# Redesigning an antibody against a Burkholderiaceae acylphosphatase

The target, an acylphosphatase from Burkholderiaceae (possibly a single domain of it): MNVKRLTVYANPGSLRVVAVWKSLIEHRAQVCGWSAHVNNAGGRESLSVDLVDCPAERLAIISAALSAGPMTVLTSDAESTIRSS

The starting antibody Fv: VH: EVQLQESGPSLVKPSQTLSLTCSVTGDSIRRRYLSWIRKFPGNKLEYMGYIAAQGETTYHPSLKSRISITRDTSKNQHYLQLSSVTTEDTATYYCANIALEYWGEGTLVTVSA VL: DIVLTQSPATLSVTPGDSVSLSCRASQSVGQDLHWYQQKSHESPRLLIKYASTLMSGIPSRFSGSGSGTDFTLSINSVETEDFGMYFCQQYNKSPMTFGGGTKLEIK

Co-folded model of the target and the binder:
Amino acid sequence: MNVKRLTVYANPGSLRVVAVWKSLIEHRAQVCGWSAHVNNAGGRESLSVDLVDCPAERLAIISAALSAGPMTVLTSDAESTIRSS
Amino acid sequence: EVQLQESGPSLVKPSQTLSLTCSVTGDSIRRRYLSWIRKFPGNKLEYMGYIAAQGETTYHPSLKSRISITRDTSKNQHYLQLSSVTTEDTATYYCANIALEYWGEGTLVTVSA
Amino acid sequence: DIVLTQSPATLSVTPGDSVSLSCRASQSVGQDLHWYQQKSHESPRLLIKYASTLMSGIPSRFSGSGSGTDFTLSINSVETEDFGMYFCQQYNKSPMTFGGGTKLEIK
Repeated sequence: MNVKRLTVYANPGSLRVVAVWKSLIEHRAQVCGWSAHVNNAGGRESLSVDLVDCPAERLAIISAALSAGPMTVLTSDAESTIRSS
Repeated sequence: EVQLQESGPSLVKPSQTLSLTCSVTGDSIRRRYLSWIRKFPGNKLEYMGYIAAQGETTYHPSLKSRISITRDTSKNQHYLQLSSVTTEDTATYYCANIALEYWGEGTLVTVSA
Repeated sequence: DIVLTQSPATLSVTPGDSVSLSCRASQSVGQDLHWYQQKSHESPRLLIKYASTLMSGIPSRFSGSGSGTDFTLSINSVETEDFGMYFCQQYNKSPMTFGGGTKLEIK
């Protein structure tokens, strides 16, 4: 199982959560986890989504779709999964 | 609505560098992944590579030593350079988004002595 | 590189016929298989993404099926505007590759 993390950041009120999920569904992404962070002091909000076995080009395509508009998109390996135990 | 338009010389001599511009209207390229594709005589399509929103590039392995994709966000343009061309590089060149949903009109480049 | 093999190379039909175009991948691409139409003097047009999802504005007579290595584009009752080249494309593994195309022509 290879897990990649897609994190979307936006200023308060600009995090388009429904658009993120629509894009993941559209591109057949398989989600194994997610988390959201809301800053009560008015800072940036974020949504992180962990994707199972997502090919690199598919991740780039999803990132491109979400990068239009008010959101900033970062990708990473969510735990190279591997470690540990 | 996003529109893409390729431009550049239609004739290039062997050993020279092929240079093309893709102009984007209707949206900013600051945060966009933009790509180049070419179609050879005989209807064979080749994905050449792309430039990511942060400026990183990924190229087809067979072109990696000869290709450069760059951009100028202030002009809303991205560029293809292909060095040391031969007649085998004769093709119609397209720019597109990475998902290949929006394509430019294409521009024919002939490499001929 | 993943090789996409399209067959037949040319398909001659009369308007009203129903047809199927084949695309086979040299190794599994899951559902990352996409179909394009290219008419003379036009740029490619995306018809179907992810094997079976019809793009907005594409007539419902087009459909796609398949997964893994074996994929089909079907056209129910071909219309005169459907003649042209059809390409499959994958981005499951780098580099992104296209099939050699099927020419759909009037009989």

The site centered on a helical stretch of the target from Ala56 to Ala68, with Glu26, His27 and Arg28 alongside. The heavy chain met Ala60, Ile61, Ser63, Ala64 and Ser67, while the light chain faced a more charged patch that included Arg28, Glu57 and Arg58. Residues are numbered sequentially along each chain, not by an antibody scheme. All structures and binding effects here were computed, not measured in a laboratory.

1. With heavy Arg30Gly + light Tyr91Asn, predicted binding went up. Heavy position 30 had no steady contact before or after. Light Tyr91, in CDR-L3, had rested against the target's Glu57, Arg58 and Ile61, whereas the smaller Asn only grazed the surface. Elsewhere, light Ser52 gained a hydrogen bond to target Arg28, and heavy Tyr33 lost touch with Ala60. These contacts did not clearly explain the gain. Both changes went into the working design.

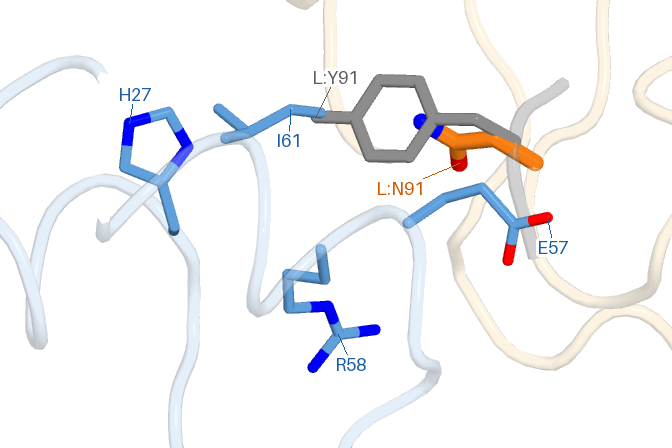
Light Tyr91Asn, with the old side chain in gray, the new one in orange, and target His27, Glu57, Arg58 and Ile61 in blue. The close-ups each come from a single predicted structure, whose polar contacts are dashed; the text goes by what most predictions agree on, which may be fewer bonds.

2. When heavy Arg32Tyr was introduced, modelled binding was essentially unchanged. This CDR-H1 arginine had hydrogen-bonded to the backbone of target Ser67, and tyrosine found no lasting partner. Heavy Ile29 also left target Ala68, so both contacts seemed dispensable. The working design kept its arginine.

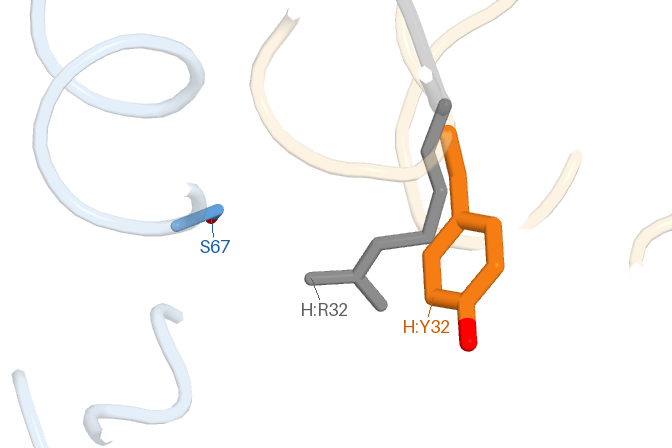
Heavy Arg32Tyr beside target Ser67.

3. With light Asp32Thr + Tyr50Arg in place, the target was predicted to be engaged far worse than by the working design. Light Asp32 had formed a salt bridge with target Arg58, and light Tyr50, in CDR-L2, had lain against His27 and Arg28, hydrogen-bonding to both. The mutant had no reliable placement and was dropped. Removing an acid and adding a base near two target arginines plausibly caused repulsion.

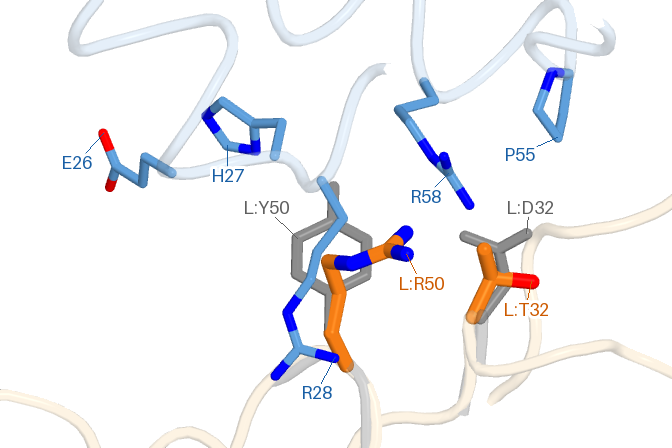
Light Asp32Thr + Tyr50Arg, overlaid on the earlier pose, with target Glu26, His27, Arg28, Pro55 and Arg58.

4. With heavy Tyr33Pro + Tyr50Leu, computed binding fell sharply. Proline kept Tyr33's contact with target Ala64 but lost Ser63, while leucine, in CDR-H2, touched Glu57 as well as Ala60. The antibody shifted, picking up some heavy-chain contacts but losing the hydrogen bonds from light Ser52 and Thr53 to target Arg28. The two rings may have helped seat it on the helix, and both were retained.

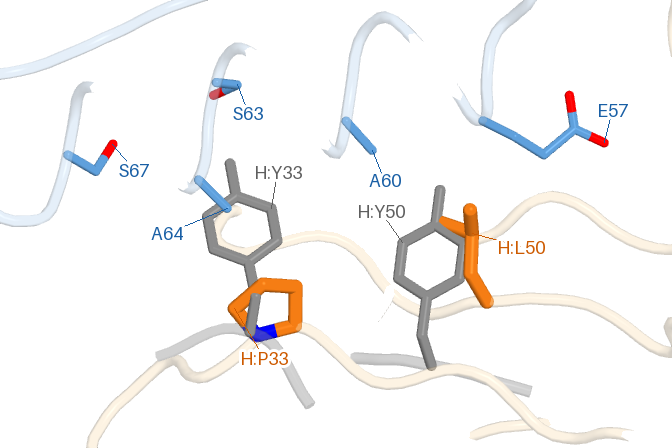
Heavy Tyr33Pro + Tyr50Leu with target Glu57, Ala60, Ser63, Ala64 and Ser67.

5. Predicted affinity after heavy Ser28Gly + Tyr33Arg was greatly reduced. No dependable complex emerged, and the pair was discarded. Heavy Ser28 had only brushed target Ala68, so suspicion fell on position 33, where a flexible, charged side chain replaced a ring lying over uncharged Ser63 and Ala64. Neither change was tested alone.

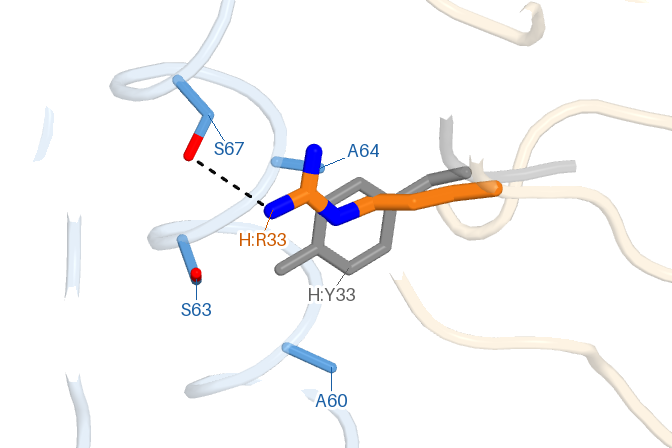
Heavy Tyr33Arg with target Ala60, Ser63, Ala64 and Ser67.

6. Light Asn91Ser was predicted to bind about as well as the working design. Asparagine had skimmed target Pro55, Glu57 and Ile61, and serine skimmed Pro55, Glu57 and Arg58. One small, neutral side chain apparently offered as little grip as the other, and Asn91 stayed.

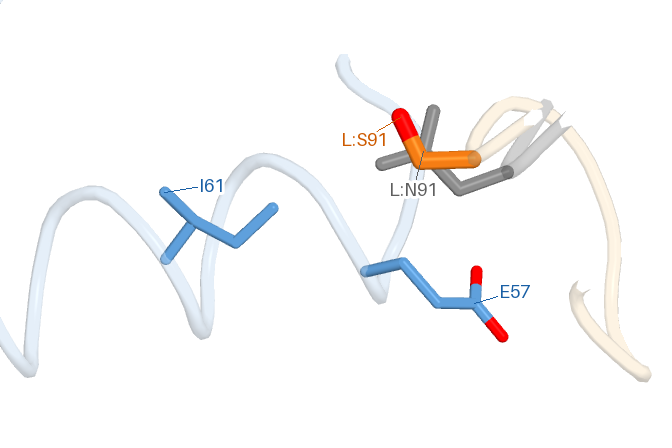
Light Asn91Ser near target Glu57 and Ile61.

7. For heavy Ser28Gly + light Tyr50Pro, the prediction was much weaker binding. The mutant could not be positioned with confidence and was set aside. Proline lacked the ring that had covered target His27 and Arg28, and it may also have distorted CDR-L2. Glycine at heavy 28 removed little contact, though an effect on its own loop could not be excluded.

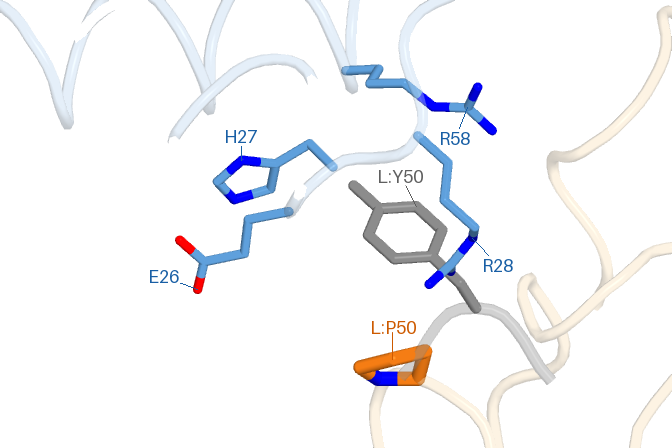
Light Tyr50Pro with target Glu26, His27, Arg28 and Arg58.

8. Introducing heavy Tyr33His + Ala99Gly weakened modelled binding. Histidine reached target Ala64 but no longer Ser63. In CDR-H3, losing the alanine's methyl group left only a faint contact with target Ile61, and heavy Ile29 came off Ala68. Thinner packing along the helix probably accounted for the decline, and neither change was kept.

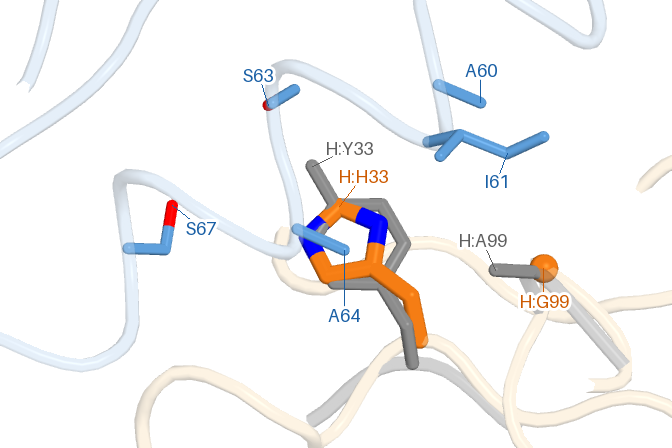
Heavy Tyr33His + Ala99Gly with target Ala60, Ile61, Ser63, Ala64 and Ser67.

9. With heavy Tyr33Phe alone, the target was predicted to be held less well. Phenylalanine still covered target Ser63 and Ala64 and even added Ser67, so lost packing was not the explanation. The missing hydroxyl may have suited those serines, although it had made no steady hydrogen bond to them in the working design. Tyr33 remained.

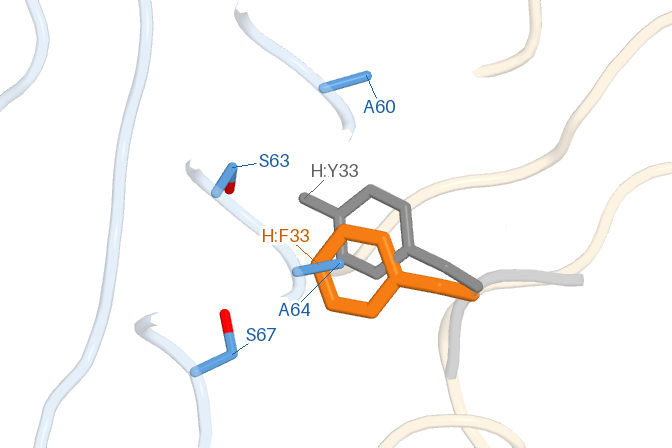
Heavy Tyr33Phe with target Ala60, Ser63, Ala64 and Ser67.

10. With light Ser52Arg + Asn92Phe, computed binding fell. Light Ser52 had hydrogen-bonded to target Arg28, whereas arginine made no stable contact and brought a like charge nearby. Phenylalanine in CDR-L3 merely grazed target Pro55 and Arg58, so its greasy ring probably gave little in return. The pair was not adopted.

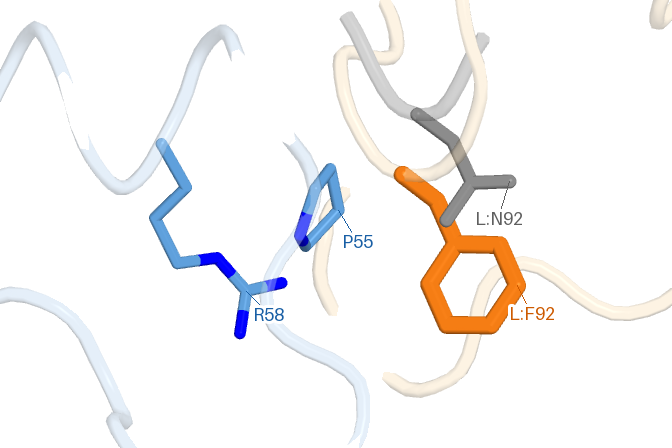
Light Asn92Phe near target Pro55 and Arg58.

11. Expected affinity after heavy Ile29Met + light Tyr50Lys was far lower. Heavy Ile29 had sat against target Ala68, and light Tyr50 against His27 and Arg28, but the mutant yielded no trustworthy pose and was dropped. As in mutant 3, a positive charge had replaced the ring beside target Arg28, a likely mismatch.

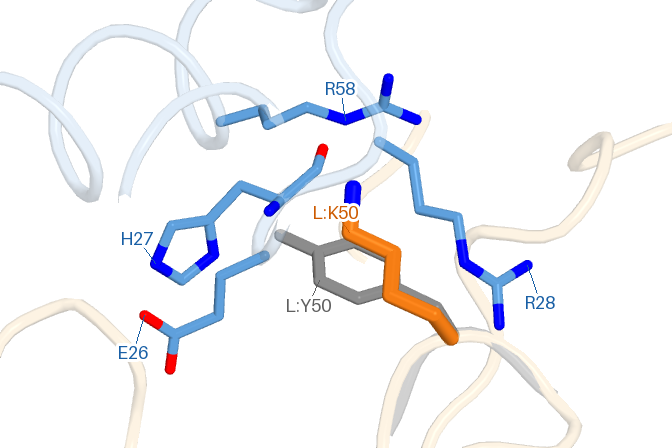
Light Tyr50Lys, overlaid on the earlier pose, with target Glu26, His27, Arg28 and Arg58.

12. Heavy Ile29Met on its own was predicted to match the working design. Methionine gave up the contact with target Ala68 at no evident cost, which pointed to light Tyr50Lys as the damaging half of the previous mutant. Ile29 was left in place.

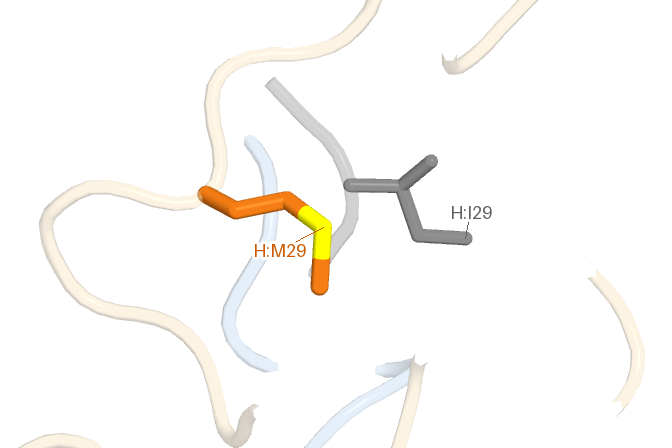
Heavy Ile29Met, with the old binder overlaid on the new pose and no target residue close enough to draw.

13. For heavy Ser28Ala + light Tyr50Leu, predicted binding was down by a wide margin. Alanine brushed target Ala68 just as serine had. Leucine preserved the packing on target His27 and Arg28 and the backbone hydrogen bond to Arg28, but lost the bond to His27. Since leucine is uncharged, repulsion could not explain every loss at light 50, and tyrosine's flat, polar-tipped ring likely mattered in itself. The working design was unchanged.

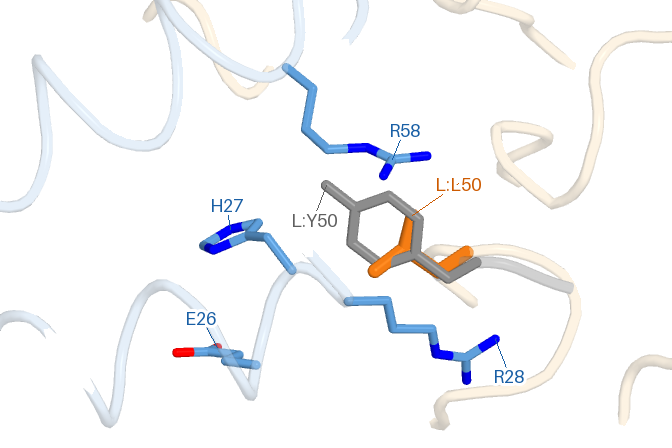
Light Tyr50Leu with target Glu26, His27, Arg28 and Arg58.

14. When light Asn91Glu was introduced, modelled binding improved. Where asparagine had hardly touched the target, glutamate formed a salt bridge and a backbone hydrogen bond with Arg58. Its reach and negative charge probably supplied what Asn and Ser had lacked. Heavy Tyr33 gained hydrogen bonds to target Ser63 and Ser67, and heavy Ile29 reached Ala64. Light Tyr50 lost its hydrogen bond to target His27, and light Ser52 and Thr53 lost theirs to Arg28, suggesting that none of these was essential. Glu91 joined the working design.

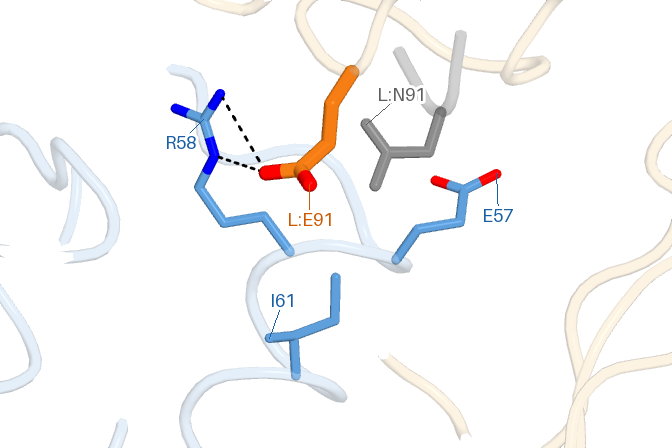
Light Asn91Glu with target Glu57, Arg58 and Ile61.

15. With heavy Thr58Gly + light Asp32Asn in place, the target was predicted to be engaged better. Glycine gave up threonine's slight contact with target Ala56 and Glu57. Asparagine surrendered the salt bridge to target Arg58, but light Glu91 kept its own and now also packed against that arginine. Heavy Tyr50 lost a hydrogen bond to the Ala56 backbone, and light Gln31 lost its packing on Arg28. One acid may have been enough for Arg58, though neither change could be credited separately. Both were carried forward.

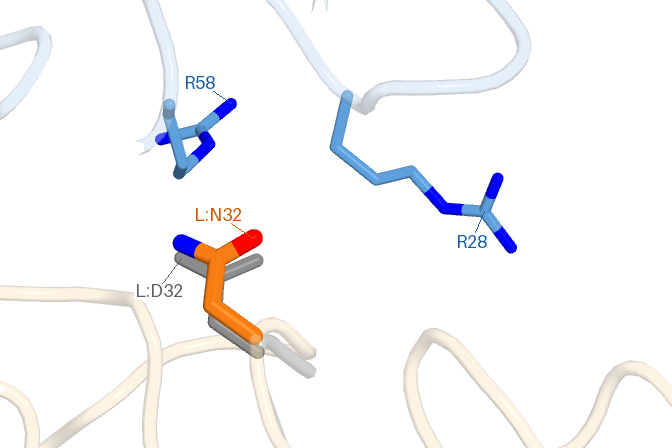
Light Asp32Asn near target Arg28 and Arg58.

Mutant 15 was the best design overall, with a confidently modelled interface and far better predicted binding than the start. It differed from the starting antibody by heavy Arg30Gly + Thr58Gly and light Asp32Asn + Tyr91Glu.

Its sequence: VH: EVQLQESGPSLVKPSQTLSLTCSVTGDSIGRRYLSWIRKFPGNKLEYMGYIAAQGETGYHPSLKSRISITRDTSKNQHYLQLSSVTTEDTATYYCANIALEYWGEGTLVTVSA VL: DIVLTQSPATLSVTPGDSVSLSCRASQSVGQNLHWYQQKSHESPRLLIKYASTLMSGIPSRFSGSGSGTDFTLSINSVETEDFGMYFCQQENKSPMTFGGGTKLEIK

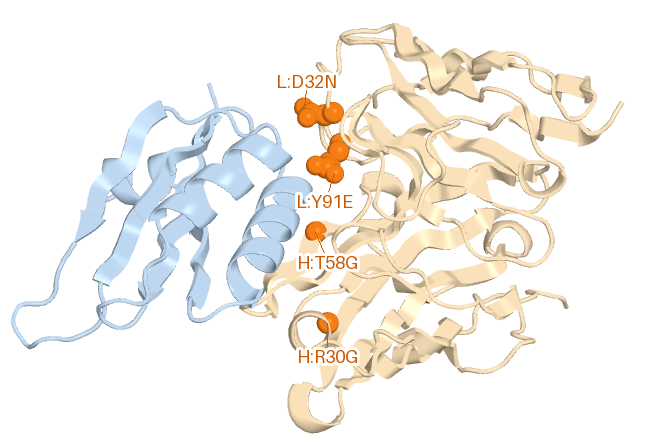
The final complex, with the target in pale blue, the antibody in pale orange, and side chains that differ from the start as orange spheres.

For this target, the predictions favored an acid paired with Arg58, best supplied by glutamate at light 91, and a tyrosine on either side of the site. Heavy Tyr33 lay over target Ser63 and Ala64, bonding to Ser63 and Ser67, and even phenylalanine fell short there. Light Tyr50 covered target His27 and Arg28, and every mutant that replaced it fared far worse, although each carried a second change.

Supporting contacts, never varied alone, included heavy Ile98 on the nonpolar Ala60 and Ile61, light Gln31 bonding to Arg28, and heavy Tyr47 and Tyr50 with light Ser94 and Met96 around Glu57. Heavy positions 29 and 32 each tolerated a substitution. The predictions argued against adding positive charge near target Arg28 and Arg58, thinning the packing on the helix, or trading away heavy Tyr33 or light Tyr50.